Mutating a minibinder against a single-stranded DNA-binding protein

The starting design is an 84-residue minibinder that rests a loop and its second helix against the single-stranded DNA-binding protein of Caulobacteraceae. All structures and binding outcomes here come from computation, and none has been measured in a lab.

Target sequence: MTANRVTLIGRLGTNPEFRTTNNGAKVATFRIATEERWKKDGERKSRTTWHTVETFMQGTVKFLEAYVQKGDLVEVTGILRYDEFEKGGVKQSRAKIAMSGPQHQLTVLQGSRSNGASQPDEPADRDFQPEIDEPVC

Starting design: SIRREIRRIVDKFAKKYPNVQLNAGMFEVEEDKDNPKEYIKSTADRAKRAYKMLPVFGVPKSAIKSLARKISRVLRRALRKANQ

Predicted starting complex, target first:
């Protein structure tokens, strides 16, 4: 009996990146920031941890490419893996979260506002209507 | 609230297209109670991004238009209330 399961909730620090492996498979990589908060002696403390997430799941890759962007709040489920390599003769180990099976999901919990254009301050009584109710494509 | 109304619309739509990774969170932004018009505008902007994604997964244009019409109706109603 064994178990390896990671759940992360956090915002993307950069847009997802995509590459094609030698086998022709497309892979997506992105980074998620998580935050721990606590109090010490009446002072608020925090720690940000950065996680690398990788997926070869083609449906998820396609979704990341089509919609997901920097600042989006997402929930990711996957497994903890370590990449091993040598640097200057010293073995190195780097953690990643791999989404590799159908039980692993990416869910957008909240979109970022980064794609909204800043506007000059409009008069407060100006009507606002959402632009267009038809798809761009 | 518009968050709940949009969630209901999106969840119903997502049931028709279970192979599409569509969920209500794609239409949501952090609420700004001090700036309700900006919140509504940001929600509309996120919806537009979602509409651009749907054809990539084979959702027909007519279905996307129907979804967009329902979401727009909710947002226009909320904007009218914010102007009172």
């Amino acid at each position: 009996m064994t178990a390896n399961r990671v759940t992360l909730i956090g915002r993307l620090g950069t847009n997802p990146e995509f590459r094609t492996t030698n086998n022709g498979a497309k892979v997506a990589t992105f980074r998620i920031a998580t935050e721990e908060r606590w109090k010490k002696d009446g002072e608020r403390k925090s720690r940000t941890t950065w996680h690398t997430v990788e997926t070869f799941m083609q449906g998820t890759v396609k979704f990341l490419e089509a919609y997901v962007q920097k600042g989006d709040l997402v929930e990711v489920t996957g497994i903890l893996r370590y990449d091993e390599f040598e640097k200057g003769g010293v073995k190195q180990s780097r953690a990643k979260i791999a989404m590799s099976g159908p039980q692993h999901q990416l869910t957008v919990l909240q979109g970022s506002r980064s794609n909204g254009a800043s506007q000059p301050d409009e008069p407060a009584d100006r009507d606002f209507q959402p632009e267009i109710d038809e798809p761009v494509c | 609230s518009i968050r709940r109304e949009i969630r209901r619309i999106v969840d119903k739509f997502a049931k028709k297209y279970p192979n599409v990774q569509l969920n209500a969170g794609m239409f949501e932004v952090e609420e700004d109670k001090d700036n309700p018009k900006e919140y509504i505008k940001s929600t509309a902007d996120r919806a537009k991004r979602a509409y651009k994604m749907l054809p990539v997964f084979g959702v027909p244009k007519s279905a996307i238009k129907s979804l967009a019409r329902k979401i727009s109706r909710v947002l226009r109603r909320a904007l009218r209330k914010a102007n009172q």

In the binder's loop, Gln21 touches target Phe63, and Met26 nestles among target Phe63, Tyr67 and Val108. The backbones of binder Glu28 and Glu30 hydrogen-bond to target Gly111 and Arg113, respectively. From the binder's second helix, Met53 and Phe57 cover the surface around target Phe63, while Arg46 and Arg49 hydrogen-bond to target Tyr67.

Each round mutates the template, meaning the best binder so far, and its mutations are kept only if the prediction improves.

In round 1, are aspartate 32 to glycine, arginine 46 to proline and lysine 52 to arginine bad news for binding? Yes, predicted binding falls sharply, and the variant cannot be placed reliably. In the template, Arg46 hydrogen-bonds to target Tyr67 and forms a salt bridge with target Asp72. Proline can do neither and tends to break helices, making it a likely culprit, though the three mutations are not separated.

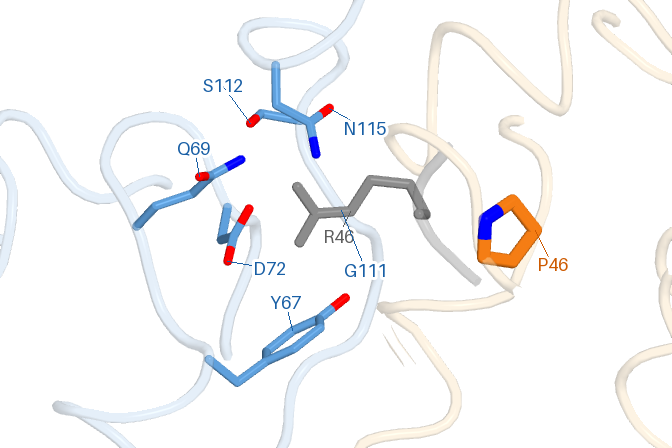
Arginine 46 to proline, overlaid on the template's pose, with the old side chain gray, the new one orange, and target residues including Tyr67 and Asp72 blue. These views use one predicted model apiece and draw its polar contacts as dashes; a bond that most other predictions lack is treated as absent in the text.

Is there any binding benefit from aspartate 32 to serine, arginine 46 to histidine and leucine 75 to tryptophan? None; the set is a severe predicted liability, with no dependable pose. Histidine is shorter than arginine and mostly uncharged, so it probably cannot keep the salt bridge to target Asp72. The other two mutations may also contribute.

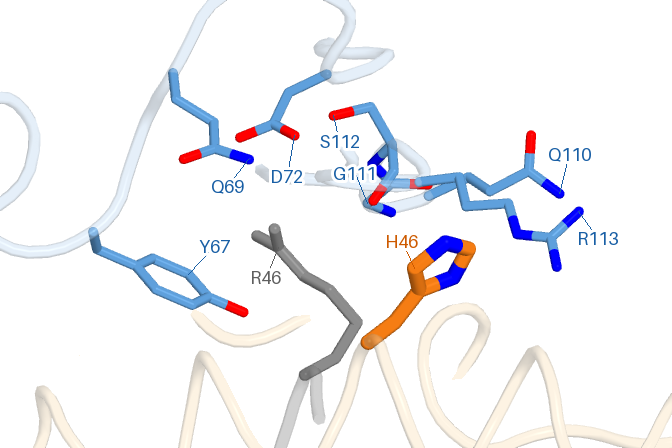
Arginine 46 to histidine, near target Tyr67, Gln69 and Asp72.

Gain, loss or no change from asparagine 23 to threonine? A large predicted loss. Binder Asn23 only grazes target Thr107 and Val108, yet this single mutation leaves the binder's placement uncertain. Threonine branches close to the backbone and may disturb the loop in this template, but the contacts do not explain so large an effect.

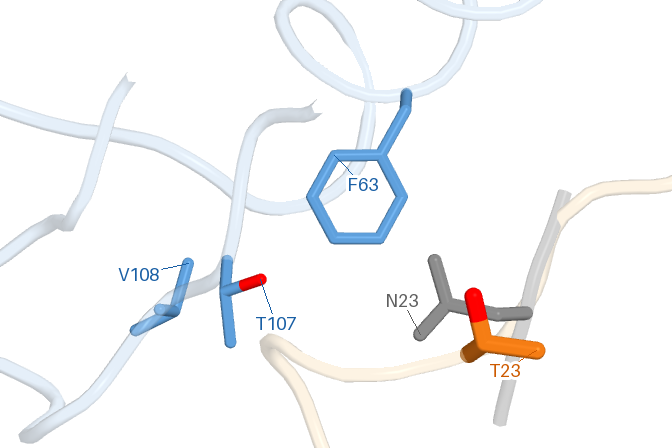
Asparagine 23 to threonine, beside target Phe63, Thr107 and Val108.

Is methionine 53 to leucine predicted to be affinity-enhancing, affinity-reducing or neutral? Strongly affinity-reducing, by prediction. Binder Met53 lies against target Phe63, Ala66 and Tyr67, whereas leucine reaches only the first two. The binder shifts, and its Val56 loses a backbone hydrogen bond to target Lys62. Both side chains are hydrophobic, so methionine's length and flexibility seem to matter.

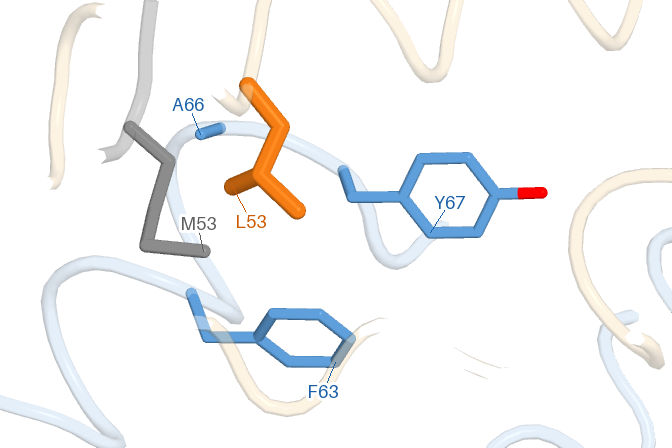
Methionine 53 to leucine, with target Phe63, Ala66 and Tyr67.

True or false: aspartate 45 to phenylalanine is predicted to make a weaker binder? True, it is predicted to be weaker. Asp45, in the binder's second helix, brushes target Asn115. Phenylalanine finds no lasting partner and the binder moves, perhaps because an oily ring is ill suited to this polar edge.

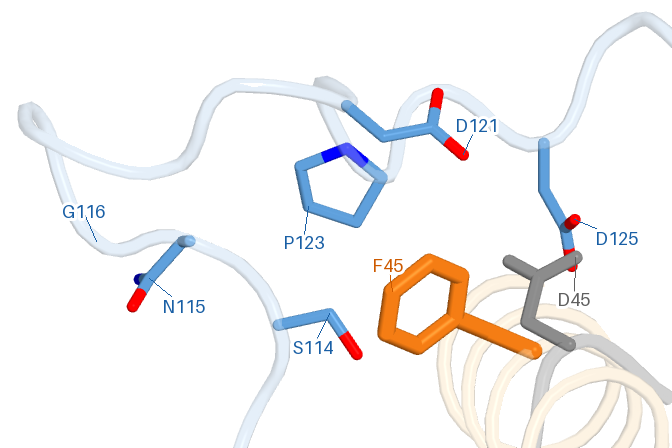
Aspartate 45 to phenylalanine, near target Ser114, Asn115 and Gly116.

Would one anticipate a drop in predicted binding from glycine 25 to aspartate, tyrosine 39 to serine and alanine 68 to valine? Yes, binding is predicted to be much weaker, and no convincing complex forms. Of these binder residues, only Gly25 meets the target, skimming its stretch from Val108 to Gly111. A charged side chain may not fit there, although that mutation is not tested alone.

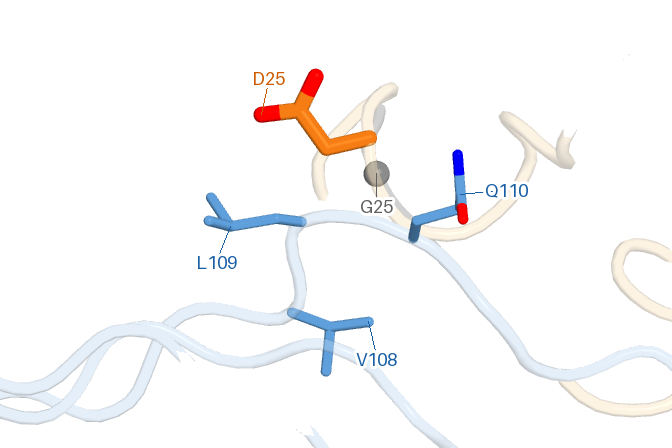
Glycine 25 to aspartate, overlaid on the template's pose beside target Val108, Leu109 and Gln110.

In round 7, is aspartate 45 to proline bad news? Yes, very bad news for predicted binding, with no trustworthy pose. The light contact with target Asn115 is little to lose. More probably, proline distorts the binder's helix right beside Arg46, which would explain why it fares worse than phenylalanine.

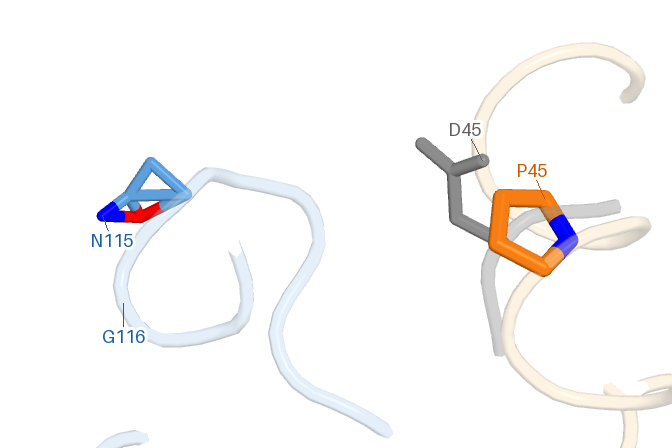
Aspartate 45 to proline, near target Asn115 and Gly116.

Does binding benefit from glutamate 30 to leucine, lysine 48 to proline and alanine 68 to glutamate? No, together they are a predicted liability. The binder repositions, and its residue 30 trades a backbone hydrogen bond to target Arg113 for packing against target Gln110. Binder positions 48 and 68 make no lasting target contact before or after, though proline could strain the second helix.

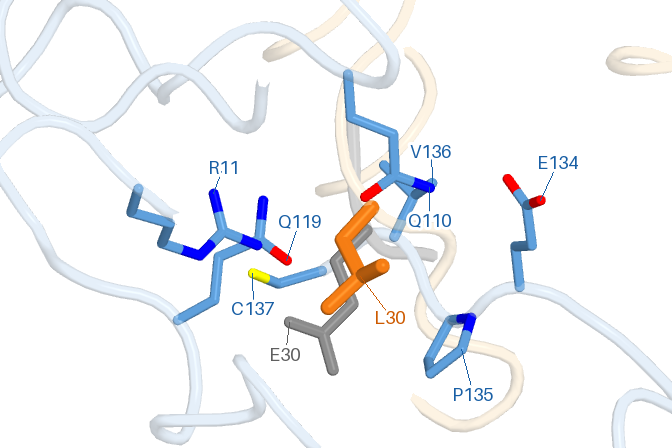
Glutamate 30 to leucine, with the template overlaid on the new pose near target Gln110, Gln119 and Val136.

Do glutamate 31 to serine, alanine 50 to methionine and alanine 68 to leucine bring gain, loss or no change? A large computed loss, with the docking left unresolved. Binder Ala50 sits just within reach of target Tyr67, which other binder side chains already surround. Methionine may overcrowd that spot, but its effect cannot be told apart from the others.

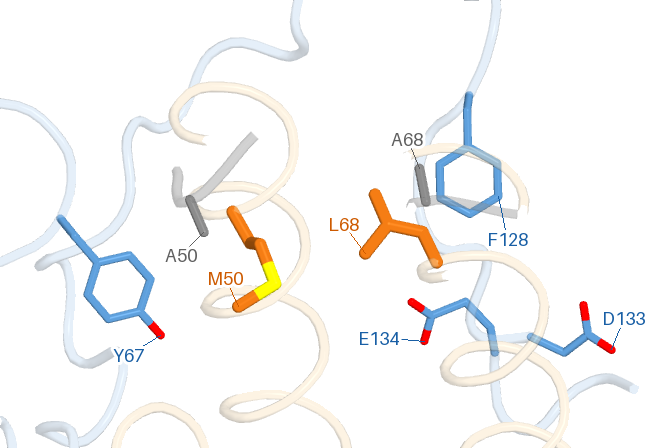
Alanine 68 to leucine and alanine 50 to methionine, with target Tyr67, Phe128, Asp133 and Glu134.

Should leucine 75 to lysine be classed as enhancing, reducing or neutral for modelled affinity? It greatly reduces predicted affinity. The pose changes, yet neither side chain holds on to the target, so the contacts offer no explanation. Leucine may help fasten the binder's third helix to its core, where a charge would be costly.

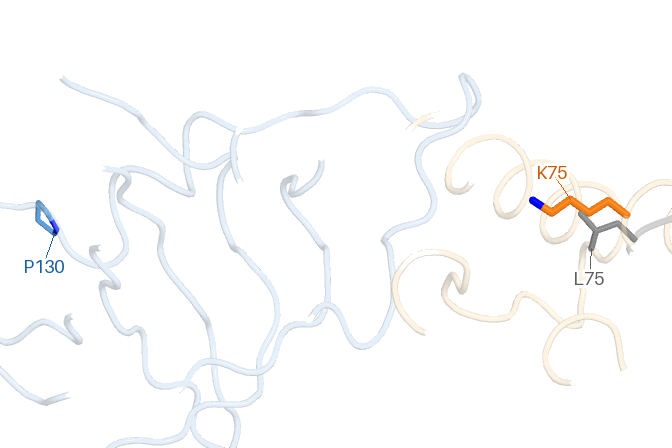
Leucine 75 to lysine, with target Pro130.

True or false: arginine 76 to lysine is expected to weaken the binder? False; predicted binding barely changes, although the binder sits differently. This third-helix position has no consistent target contact with either side chain, and keeping the positive charge plausibly makes the swap mild. The template stays as it is.

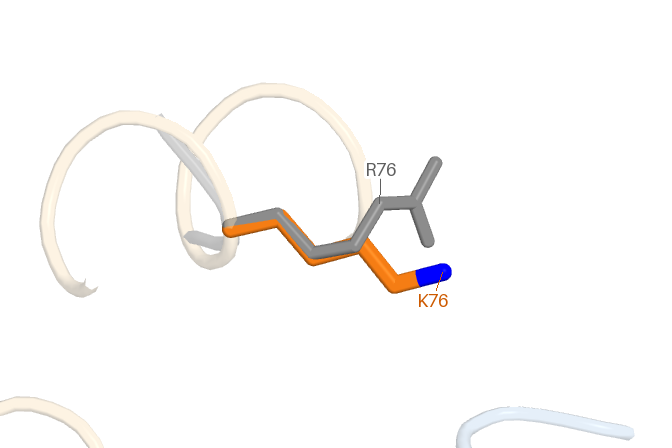
Arginine 76 to lysine, with the template overlaid on the new pose and no target residue close enough to draw.

Would one expect poorer modelled binding from lysine 41 to tyrosine, methionine 53 to tyrosine and phenylalanine 57 to tyrosine? Yes, far poorer binding is expected. Binder residue 53 keeps target Phe63 but loses Ala66 and Tyr67, and binder residue 57 leaves target Lys62 and Phe63 for a faint touch on Gly59. The displaced binder also loses its Val56 hydrogen bond, while its position 41 stays unengaged. The hydrophobic patch may have trouble accommodating hydroxyl-bearing rings, though no single mutation can be blamed.

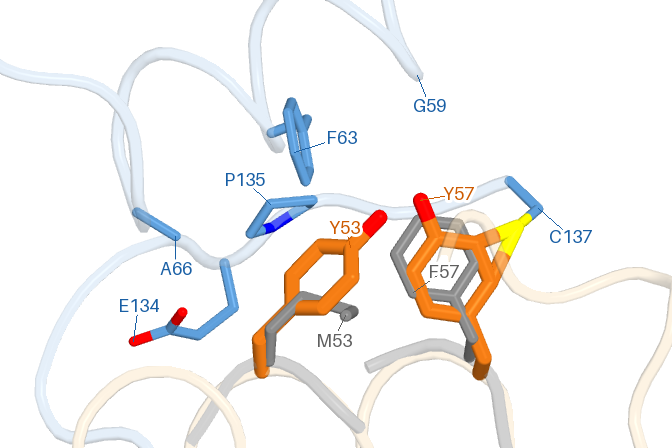
Methionine 53 to tyrosine and phenylalanine 57 to tyrosine, with the template overlaid on the new pose near target Gly59, Phe63 and Ala66.

In round 13, do asparagine 23 to threonine, lysine 48 to asparagine and phenylalanine 57 to tyrosine spell bad news? Yes, modelled binding is far worse, and no clear pose emerges. Threonine 23 alone already harms this template, so the round says little about adding a hydroxyl to binder Phe57 beside target Lys62 and Phe63.

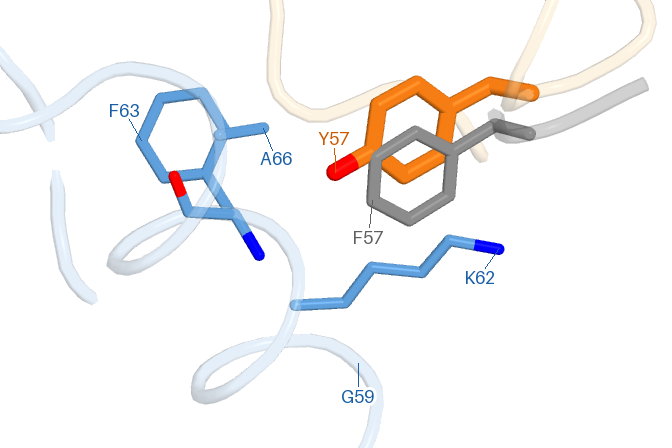
Phenylalanine 57 to tyrosine, beside target Gly59, Lys62, Phe63 and Ala66.

Any benefit from glutamate 31 to leucine, lysine 41 to arginine and lysine 61 to glutamine? None; they are a heavy predicted liability and leave the binder without a reliable placement. Binder Glu31 only skims target Arg113, and neither lysine has a regular target partner. The contacts leave this result unexplained.

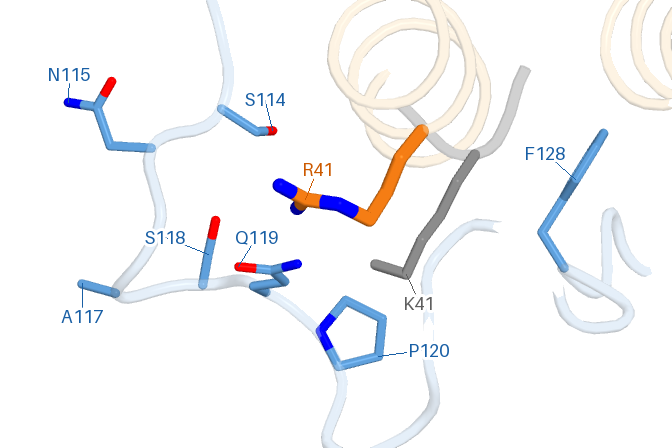
Lysine 41 to arginine, near target Ser114, Asn115 and Phe128.

Gain, loss or no change from glutamine 21 to leucine, arginine 46 to threonine and leucine 79 to phenylalanine? A steep predicted loss, with an uncertain pose. Threonine is neutral and probably too short to bridge target Tyr67 and Asp72 as arginine does. However, binder Gln21 rests on target Phe63 and binder Leu79 grazes target Asp127 and Phe128, so those mutations may matter too.

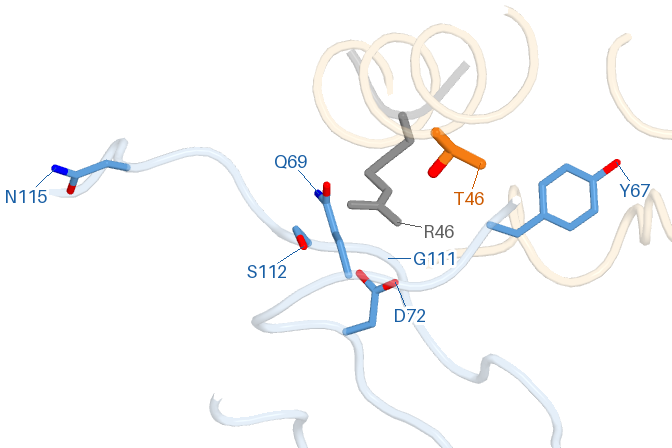
Arginine 46 to threonine, near target Tyr67, Gln69 and Asp72.

Is proline 55 to glutamate expected to be affinity-enhancing, affinity-reducing or neutral? Affinity-enhancing, by prediction. Neither side chain engages the target steadily, but the binder resettles and gains hydrogen bonds from its Gln21 to the backbone of target Leu106 and from its Arg46 to target Gln69. Removing proline may relax the second helix near binder Met53 and Phe57. This variant becomes the template.

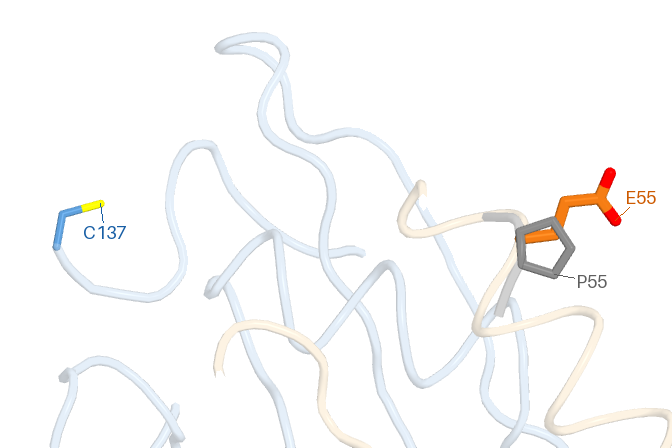
Proline 55 to glutamate, with target Cys137.

True or false: phenylalanine 27 to valine, tyrosine 39 to glutamate and arginine 49 to glutamate are expected to weaken the new template? True, predicted binding is much weaker, with no credible docking. Binder Arg49 lies along target Tyr67 and hydrogen-bonds to its backbone, a donor role that glutamate cannot fill. Losing two aromatic side chains, including binder Phe27 at the edge of target Tyr67, could also hurt.

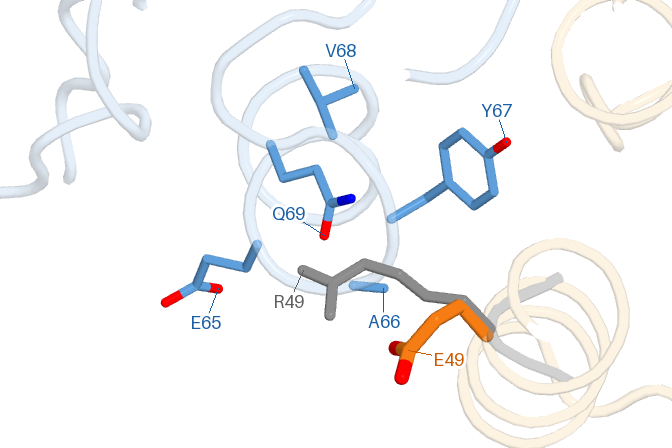
Arginine 49 to glutamate, overlaid on the template's pose near target Glu65, Ala66, Tyr67 and Gln69.

With Glu55 now in the binder, would one anticipate a fall in modelled binding from methionine 53 to leucine? Yes, binding is predicted to be weaker. Leucine again keeps target Phe63 and Ala66 but misses Tyr67. Both hydrogen bonds gained with Glu55 disappear, as does the one from binder Val56 to target Lys62. The same shortfall in two templates supports the idea that this position needs methionine's reach.

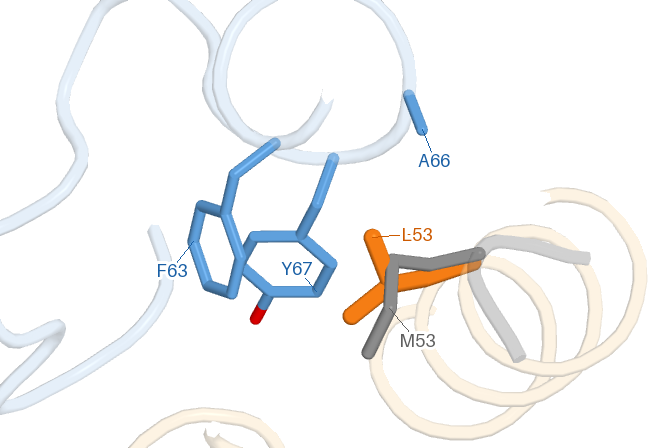
Methionine 53 to leucine, beside target Phe63, Ala66 and Tyr67.

In round 19, are asparagine 23 to threonine, glutamate 38 to leucine and threonine 43 to isoleucine bad news? No, they are good news for predicted binding, and all three enter the template. Binder Thr23 now presses against target Thr107 and hydrogen-bonds to the backbone of target Val108, while binder positions 38 and 43 remain without lasting target contacts. Binder Ser42 meets target Arg113, and binder Arg46 and Arg49 gain hydrogen bonds to the backbones of target Ser112 and Ala66, respectively. The two hydrogen bonds that arrived with Glu55 are lost. Since threonine 23 is harmful in the starting design, its fit here probably depends on Glu55, Leu38 or Ile43 in the binder, and no one mutation can take the credit.

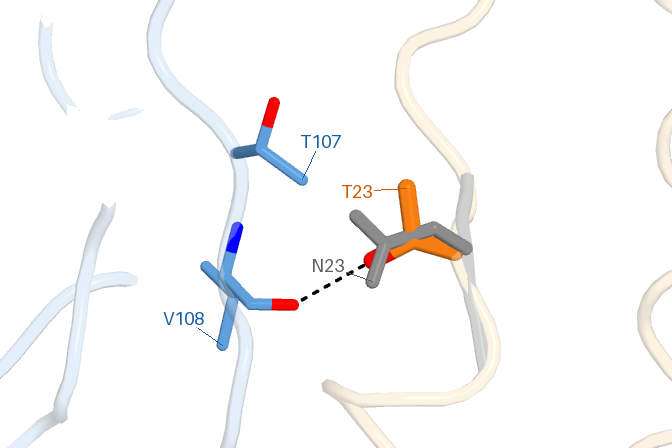
Asparagine 23 to threonine, with the previous template overlaid on the new pose beside target Thr107 and Val108.

The best design overall carries proline 55 to glutamate, asparagine 23 to threonine, glutamate 38 to leucine and threonine 43 to isoleucine. Its predicted binding is far better than the starting design's, and its interface is modelled with confidence.

Final design: SIRREIRRIVDKFAKKYPNVQLTAGMFEVEEDKDNPKLYIKSIADRAKRAYKMLEVFGVPKSAIKSLARKISRVLRRALRKANQ

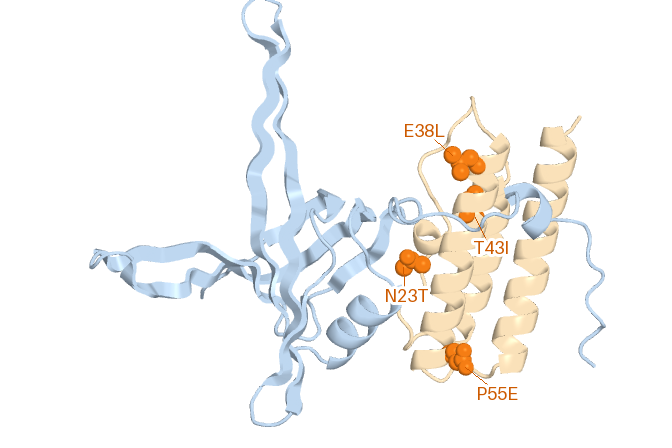
The whole final complex, with the target pale blue, the binder pale orange, and side chains that differ from the start as orange spheres.

The predictions favor a binder that covers target Phe63 and Tyr67 with closely fitted hydrophobic side chains: flexible methionines at binder positions 26 and 53, phenylalanine at 57 and a small alanine at 50. The evidence is most direct for Met53. Beside that patch, they favor long, positive hydrogen-bond donors at binder positions 46 and 49, which engage the backbone around target Tyr67, with Arg46 also pairing with target Asp72. Every variant replacing either arginine fares far worse, though always alongside other mutations.

In the binder's loop, the favored design keeps Gly25, Glu28 and Glu30, whose backbones hydrogen-bond to target Gly111 or Arg113, and accepts Thr23 only in a supporting context. Binder Lys41 and Leu79 add contacts with target Phe128. The predictions argue against proline in the binder's second helix, leucine at 53, phenylalanine at 45 and lysine at 75, and more tentatively against tyrosines at 53 and 57 or larger side chains at 25 and 50.